# A minibinder on the helices and loops of a universal stress protein

The starting design, an 82-residue minibinder, laid its strands across a helix of a universal stress protein from an unclassified Natronomonas.

Target: MQYDSVLIATDGSEQATDAASHACDLARRHDATLHAVFAMDTENPDLGDAVETDAIRAELEEHGETALEAVAEVAAAHDVELETTLLEGEPFDAVLTYVEENDVSVIVVGRRGRSENLRVLLGSTADSILRHSSVPVFVCPRTPG

Starting binder: GPSSNNLYIFAAKDADGDRLLAVIRINERTGETTTRLYDKNGRLTDATAEYTVDDDDHIDATFYDDDGDEIFSATAAPYRAR

Structure prediction before any mutation:
Amino acid sequence: MQYDSVLIATDGSEQATDAASHACDLARRHDATLHAVFAMDTENPDLGDAVETDAIRAELEEHGETALEAVAEVAAAHDVELETTLLEGEPFDAVLTYVEENDVSVIVVGRRGRSENLRVLLGSTADSILRHSSVPVFVCPRTPG
Amino acid sequence: GPSSNNLYIFAAKDADGDRLLAVIRINERTGETTTRLYDKNGRLTDATAEYTVDDDDHIDATFYDDDGDEIFSATAAPYRAR
């Protein structure tokens, strides 16, 4: 199986950064481009009316840029070609749309915990990606710390 | 890990019932923080914050105006894409 492109979705967490290392290793082995995306969750109900302000959008954009810079540092350390993109909207839908539009070959996600409940283990976005992806999805174990 | 950066978002109300947006950013490696409070018109204020973070990265924060009076207190989990 040859992967021409690998995607990692990051939220800036340590778990996402650990998964980025695995994604970089996979991309390097296949001479693939790494796609790193951050989805600005503008439909998150926890944000309430604040989602409609320029302020919250700017804060999410700044956070996403920081998260993508963390992946860029990992990619540079692995000599992997990287494309970064900020996405907007429902996270799993935005990620899967990107995968389809950019002919992404494989998705890499990290684990958040050790629960038998998949949503607790992965978070709701990664769980939805696993259920709806048309391409292979690699779930990376947590790095013990 | 070396690159963790937590964002905490607070939607609160002032004494007049007007909505406020506040954020705290914490770089886990350096301990560096950023605190911002936006007023009802979306303008950045001179507010400051004091906070504690637990082992699950949940935050308990209190925001103060430039006179040192409490504006609000709240708890939050780190922002994550759902």
């Amino acid at each position: 199986m040859q992967y021409d492109s690998v995607l990692i979705a990051t939220d800036g967490s340590e778990q996402a950064t650990d998964a980025a290392s695995h994604a970089c290793d996979l991309a390097r082995r296949h001479d693939a481009t790494l796609h790193a995306v951050f989805a600005m969750d503008t439909e998150n109900p926890d944000l309430g009316d604040a989602v409609e302000t320029d302020a919250i959008r700017a804060e999410l954009e700044e956070h996403g840029e920081t998260a993508l810079e963390a992946v860029a540092e990992v990619a540079a350390a692995h000599d992997v070609e990287l494309e970064t993109t900020l996405l907007e909207g429902e996270p799993f839908d935005a990620v899967l749309t990107y995968v389809e539009e950019n002919d992404v070959s494989v998705i890499v996600v990290g684990r958040r915990g050790r629960s038998e409940n998949l949503r607790v283990l992965l978070g709701s976005t990664a769980d939805s990606i696993l259920r709806h992806s048309s391409v292979p999805v690699f779930v990376c174990p947590r790095t013990p710390g | 890990g070396p690159s963790s950066n937590n964002l905490y978002i607070f939607a609160a109300k002032d004494a007049d019932g007007d909505r406020l947006l506040a954020v705290i950013r914490i770089n886990e490696r350096t301990g560096e923080t950023t605190t911002r409070l936006y007023d009802k018109n979306g303008r950045l204020t001179d507010a400051t914050a004091e906070y504690t973070v637990d082992d699950d990265d949940h935050i308990d924060a209190t925001f103060y105006d430039d006179d040192g009076d409490e504006i609000f207190s709240a708890t939050a989990a780190p922002y994550r894409a759902r």

Binder Arg25, Arg36 and Tyr38 gathered around target Glu59 and Glu62, while binder Ile9 and Leu21 covered target Ile56. The binder's tail, Tyr79 to Arg82, reached among the target's loops. All structures and outcomes here were computed, not measured, and real binding may differ.

Each mutant was made from, and compared with, the best design so far, called the parent.

## The strands and the acidic helix

The first mutant was p.Asn5Gln + p.Ala11Ser. Binder Asn5 had grazed target Gly12, His63 and Thr66, and binder Ala11 had no steady partner. The pair was favored by the calculation and became the parent. Gln5 packed on target Thr66, perhaps through its extra reach, while Ser11 found no partner; their contributions were not separated.

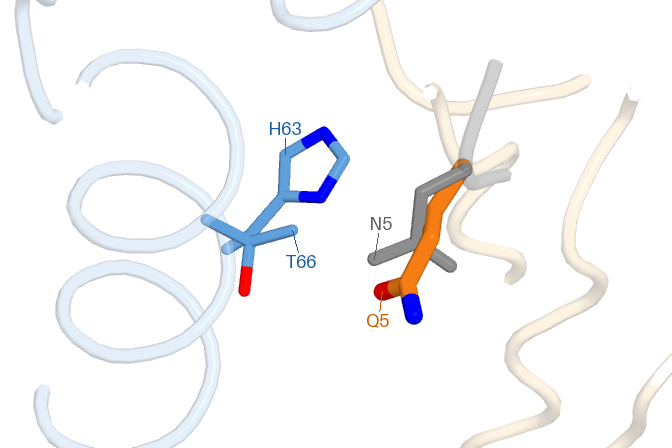
Binder change p.Asn5Gln near target His63 and Thr66, with the old side chain gray, the new one orange and target residues blue. In every panel, a dashed line is a polar contact in that particular model; the description keeps to bonds found in a majority of the models.

In p.Arg25Phe + p.Glu28Ser, the binder gave up an arginine salt-bridged to target Glu59 and Glu62, and a glutamate near the like-charged target Glu14. The mutant came out far behind in the prediction. The pose shifted, with Phe25 on target His63 and Thr66 and Ser28 unengaged. Losing the bridges probably outweighed any relief from repulsion.

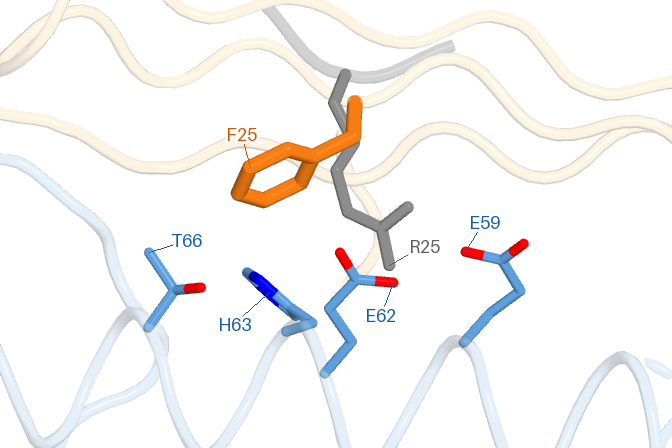
Binder change p.Arg25Phe with target Glu59, Glu62, His63 and Thr66.

The changes p.Arg25Lys + p.Arg36Tyr replaced both binder arginines bridging target Glu59 and Glu62. They were predicted to be severely damaging. Lys25 kept the bridges but lost arginine's hydrogen bond to the target Glu59 backbone, and Tyr36 merely packed on that glutamate. One lysine apparently could not stand in for both guanidinium groups.

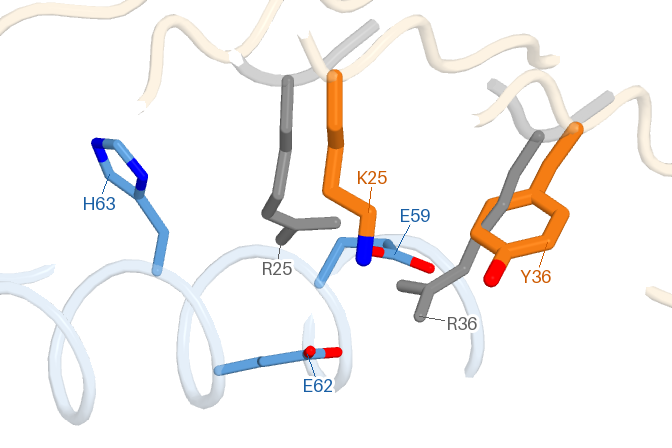
Binder changes p.Arg25Lys + p.Arg36Tyr with target Glu59, Glu62 and His63.

Binder Asp66, a loop residue without steady target contact, was changed in p.Asp66Lys. The calculation was indifferent, and the parent stayed. Lys66 also lacked a partner, so the reversed charge probably lay too far away to matter.

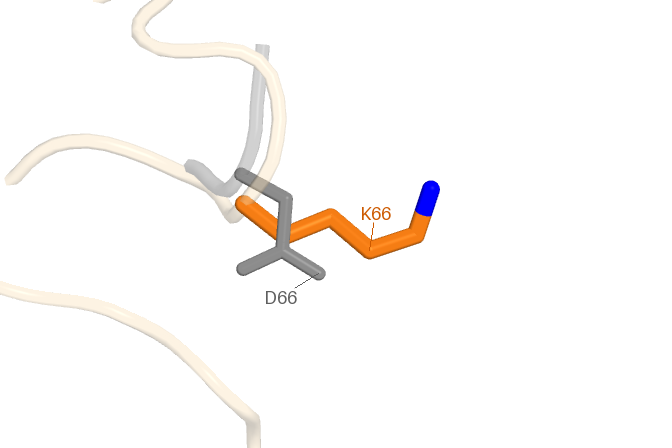
Binder change p.Asp66Lys, with no target residue close enough to draw.

With p.Tyr38Leu, the binder lost a ring that packed on target Ala55 and Glu59 and hydrogen-bonded to the latter. This was expected to hurt. Leu38 only brushed target Ala55, suggesting that the site needed tyrosine's reach, its hydroxyl or both.

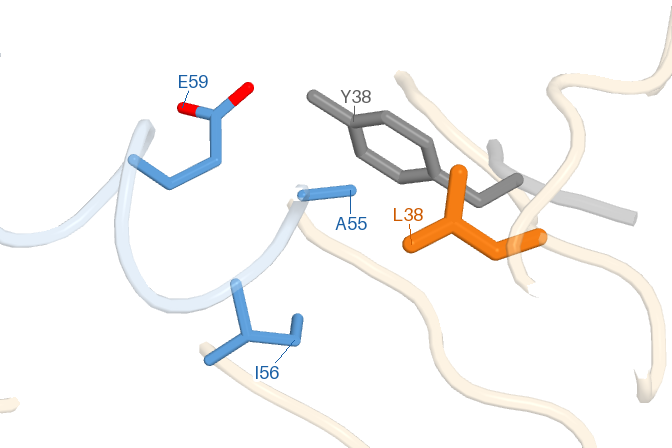
Binder change p.Tyr38Leu with target Ala55, Ile56 and Glu59.

## The two ends of the binder

Next came p.Ser4His + p.Tyr79Arg. Binder Ser4 had touched target Glu14 and hydrogen-bonded to Thr17; binder Tyr79 had packed on target Leu60 and His63 and bonded to the Asp41 backbone. The calculation strongly disfavored the pair. His4 preserved serine's contacts, whereas Arg79 touched target Asn44 instead of tyrosine's partners, making the lost aromatic packing the likelier cause.

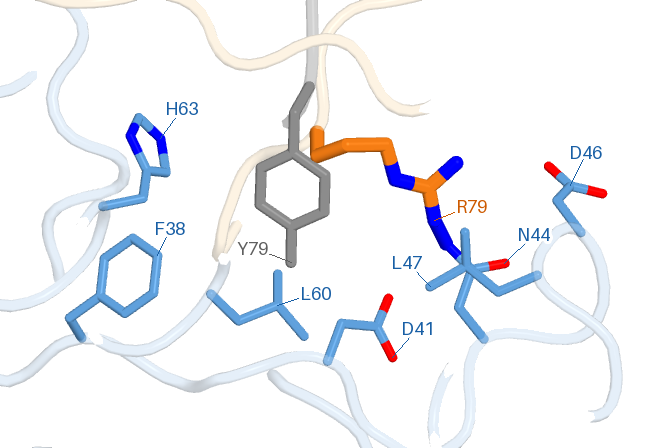
Binder change p.Tyr79Arg with target Asp41, Asn44, Leu60 and His63.

The mutant p.Arg19Gly + p.Arg80Phe removed binder Arg19, which lay on target Ala50 and Val51, and binder Arg80, which bridged target Asp11 beside the like-charged Arg112. It was predicted to be tolerated, without gain, and was not kept. Gly19 scarcely met target Ala50, while Phe80 packed on target Asp11, Phe38, Ala39 and Pro91. Gains and losses may have cancelled.

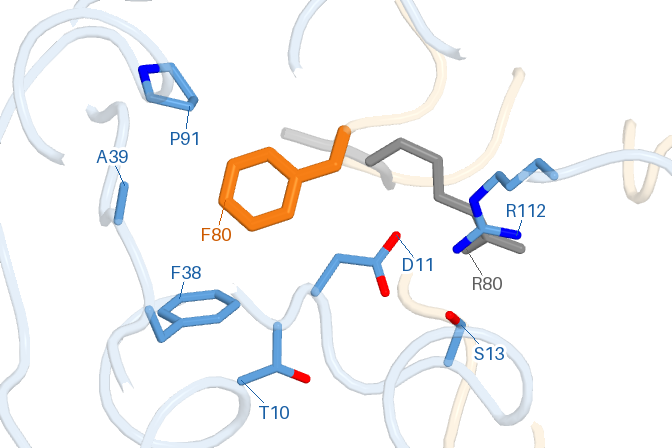
Binder change p.Arg80Phe with target Asp11, Phe38, Ala39, Pro91 and Arg112.

In p.Gly1Ser + p.Ala81Met, the binder's Gly1 had no steady contact, and its Ala81 rested on target Pro91. This mutant came out ahead in the prediction and became the parent. Ser1 only skimmed target Glu73, but Met81 packed against target Ala9, Asp11, Pro91 and Thr125, with its backbone bonded to Asp11. The long, flexible side chain plausibly filled space that alanine left empty.

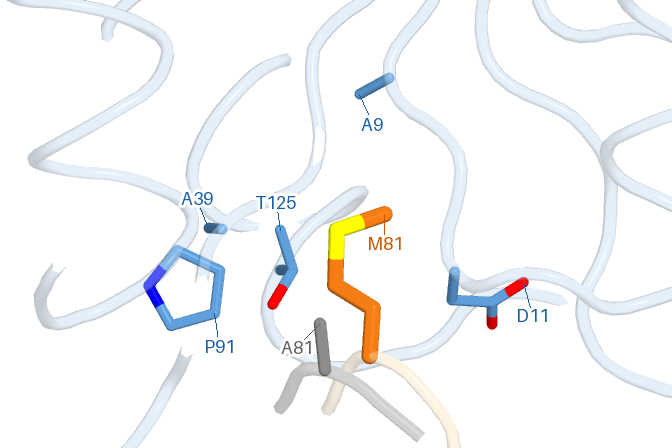
Binder change p.Ala81Met with target Ala9, Asp11, Pro91 and Thr125.

## The acidic patch and the tail

On its own, p.Arg36Glu reversed a binder charge paired with target Glu59 and Glu62. It was expected to hurt badly. Glu36 lost the salt bridges and sat close to target Glu59, so attraction had presumably turned into repulsion.

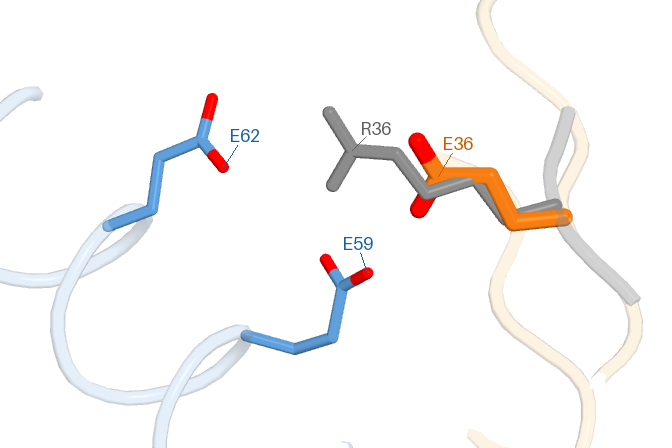
Binder change p.Arg36Glu with target Glu59 and Glu62.

The tail was altered by p.Tyr79Val + p.Arg82Ile. Binder Tyr79 had packed on target Phe38, Leu60 and His63; binder Arg82 had bridged target Asp41 and Glu90 and made backbone bonds to Ser124 and Thr125. The prediction put this mutant far behind. In a shifted pose, Val79 made only glancing contacts and Ile82 lay on target Ala9, Thr10, Asp11 and Thr125. Shorter aliphatic groups apparently could not replace the ring and the charge.

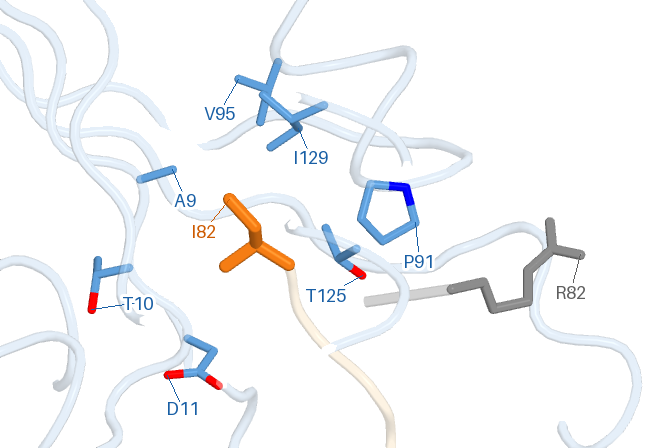
Binder change p.Arg82Ile, with the old binder laid onto the new pose, near target Ala9, Thr10, Asp11 and Thr125.

## The first strand, the tail and the outer loops

The mutant p.Gln5Tyr + p.Asp55Glu changed binder Gln5, packed on target Thr66, and binder Asp55, which had no steady partner. It was disfavored by the calculation. Tyr5 retained that packing and added a backbone bond to target Gly12, while Glu55 stayed unengaged. Elsewhere, binder Tyr79 left target His63, but the contacts gave no clear explanation.

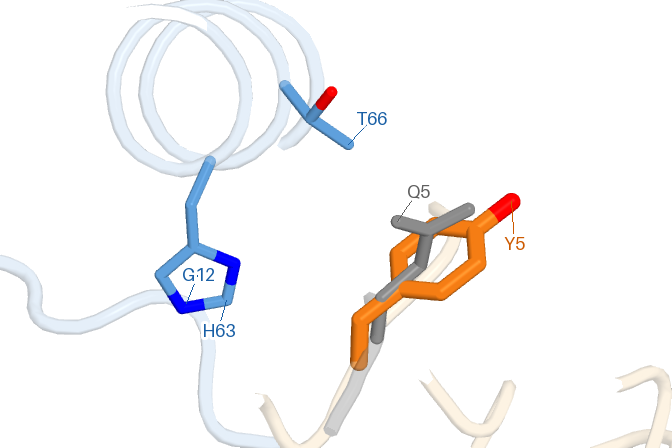
Binder change p.Gln5Tyr with target Gly12, His63 and Thr66.

Two starting residues returned in p.Gln5Asn + p.Met81Ala, replacing binder Gln5 on target Thr66 and binder Met81 among target Ala9, Asp11, Pro91 and Thr125. Heavy damage was predicted. Asn5 made only faint contacts, and Ala81 offered just a backbone bond to target Thr125. Both side chains were probably too short, though their shares were unresolved.

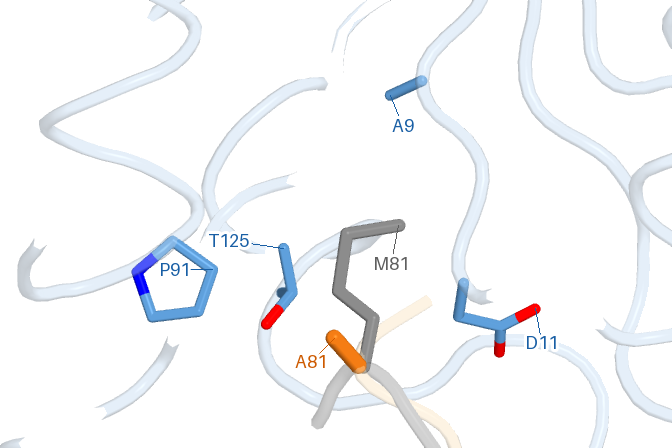
Binder change p.Met81Ala with target Ala9, Asp11, Pro91 and Thr125.

The change p.Asp56Ser shortened a binder loop residue lying against target Ser115. The mutant came out level in the prediction and was not adopted. Ser56 lost the contact, which had seemingly contributed little.

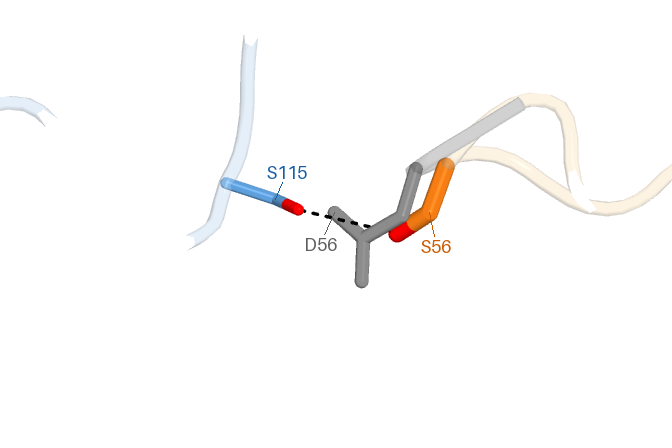
Binder change p.Asp56Ser with target Ser115.

In p.Phe10Leu + p.Met81Ala, binder Phe10 had no steady target contact, while binder Met81 occupied its site by target Asp11 and Pro91. The pair was strongly disfavored by the calculation. Leu10 made no steady contact, and Ala81 hardly reached its neighbors. This again pointed to methionine's packing, although Phe10 might have supported the binder's own fold.

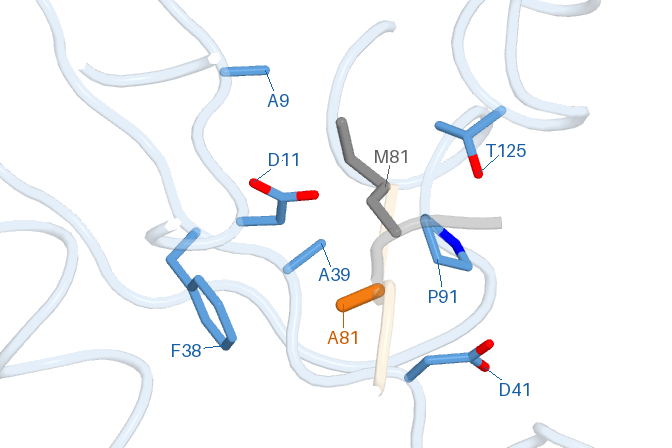
Binder change p.Met81Ala with target Asp11, Ala39, Pro91 and Thr125.

Binder Asp57, a strand residue with no steady target partner, was replaced in p.Asp57Tyr. The change was expected to hurt. Tyr57 found no partner either, and although binder Ser3 lost a hydrogen bond to target Glu73, the reason remained unclear.

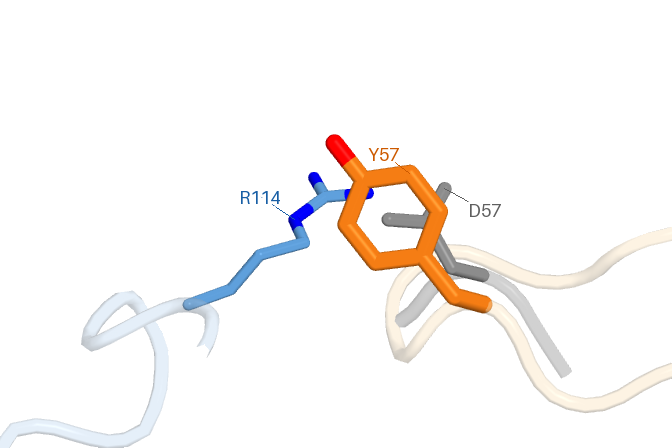
Binder change p.Asp57Tyr near target Arg114.

## The amino-terminal loop

The change p.Ser4Ile removed the binder serine that hydrogen-bonded to target Thr17. It was predicted to be advantageous, and the mutant became the parent. Ile4 packed on that threonine, and binder Pro2 settled onto target Ala70 and Val74. Nonpolar packing probably served this loop better than an exposed hydrogen bond competing with water.

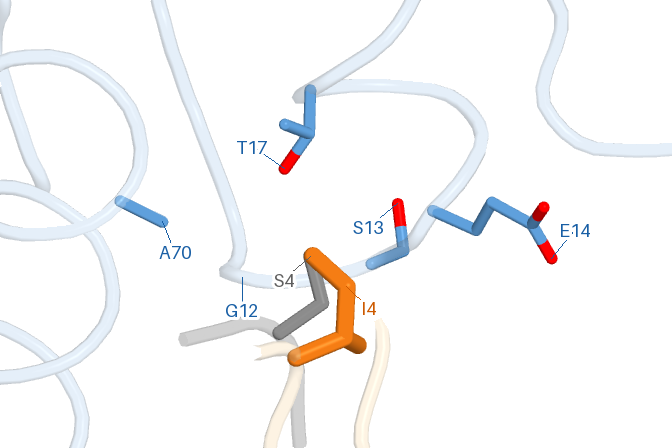
Binder change p.Ser4Ile with target Glu14, Thr17 and Ala70.

In p.Ile4Ser + p.Gln5Lys, binder Ile4 had rested on target Thr17 and binder Gln5 on target Thr66. The mutant fell far behind in the prediction. Ser4 only grazed target Gly12, Ser13 and Glu14, and binder Pro2 left target Ala70. Lys5 still packed on target Thr66. Lost isoleucine packing likely explained part of the drop, and lysine may have added to it.

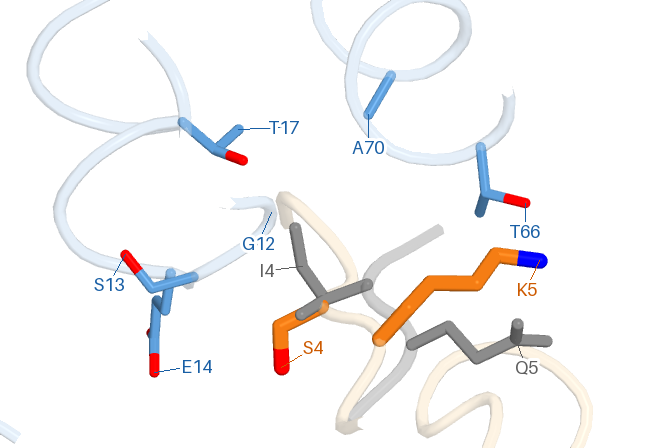
Binder changes p.Ile4Ser + p.Gln5Lys with target Gly12, Ser13, Glu14, Thr17, Thr66 and Ala70.

## The whole interface

The best design carried p.Gly1Ser + p.Ser4Ile + p.Asn5Gln + p.Ala11Ser + p.Ala81Met. It came out far ahead of the start in the prediction, with a confidently modelled interface.

Final binder: SPSIQNLYIFSAKDADGDRLLAVIRINERTGETTTRLYDKNGRLTDATAEYTVDDDDHIDATFYDDDGDEIFSATAAPYRMR

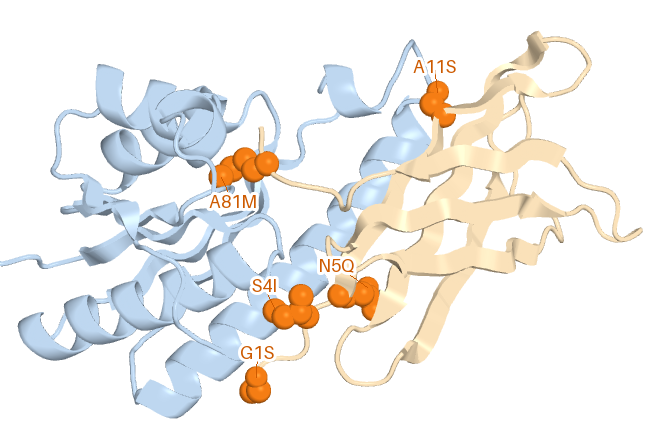
The final complex, with the target pale blue, the binder pale orange and side chains differing from the start as orange spheres.

The predictions favored positive charge facing target Glu59 and Glu62, supplied by binder Arg25 and Arg36, with binder Tyr38 adding a ring and a hydrogen bond. In the binder's tail, they favored aromatic Tyr79 on target Leu60 and His63, long nonpolar Met81 by target Pro91 and Thr125, and Arg82 beside target Asp41. At the other end, they favored branched, nonpolar Ile4 on target Thr17 and neutral Gln5 on target Thr66. The evidence was most direct for binder positions 4, 36 and 38, which were changed singly.

The predictions argued against an acid at binder position 36, leucine at 38 and tyrosine at 57, and against combinations that removed Arg25 or shortened the tail's side chains at 79, 81 and 82.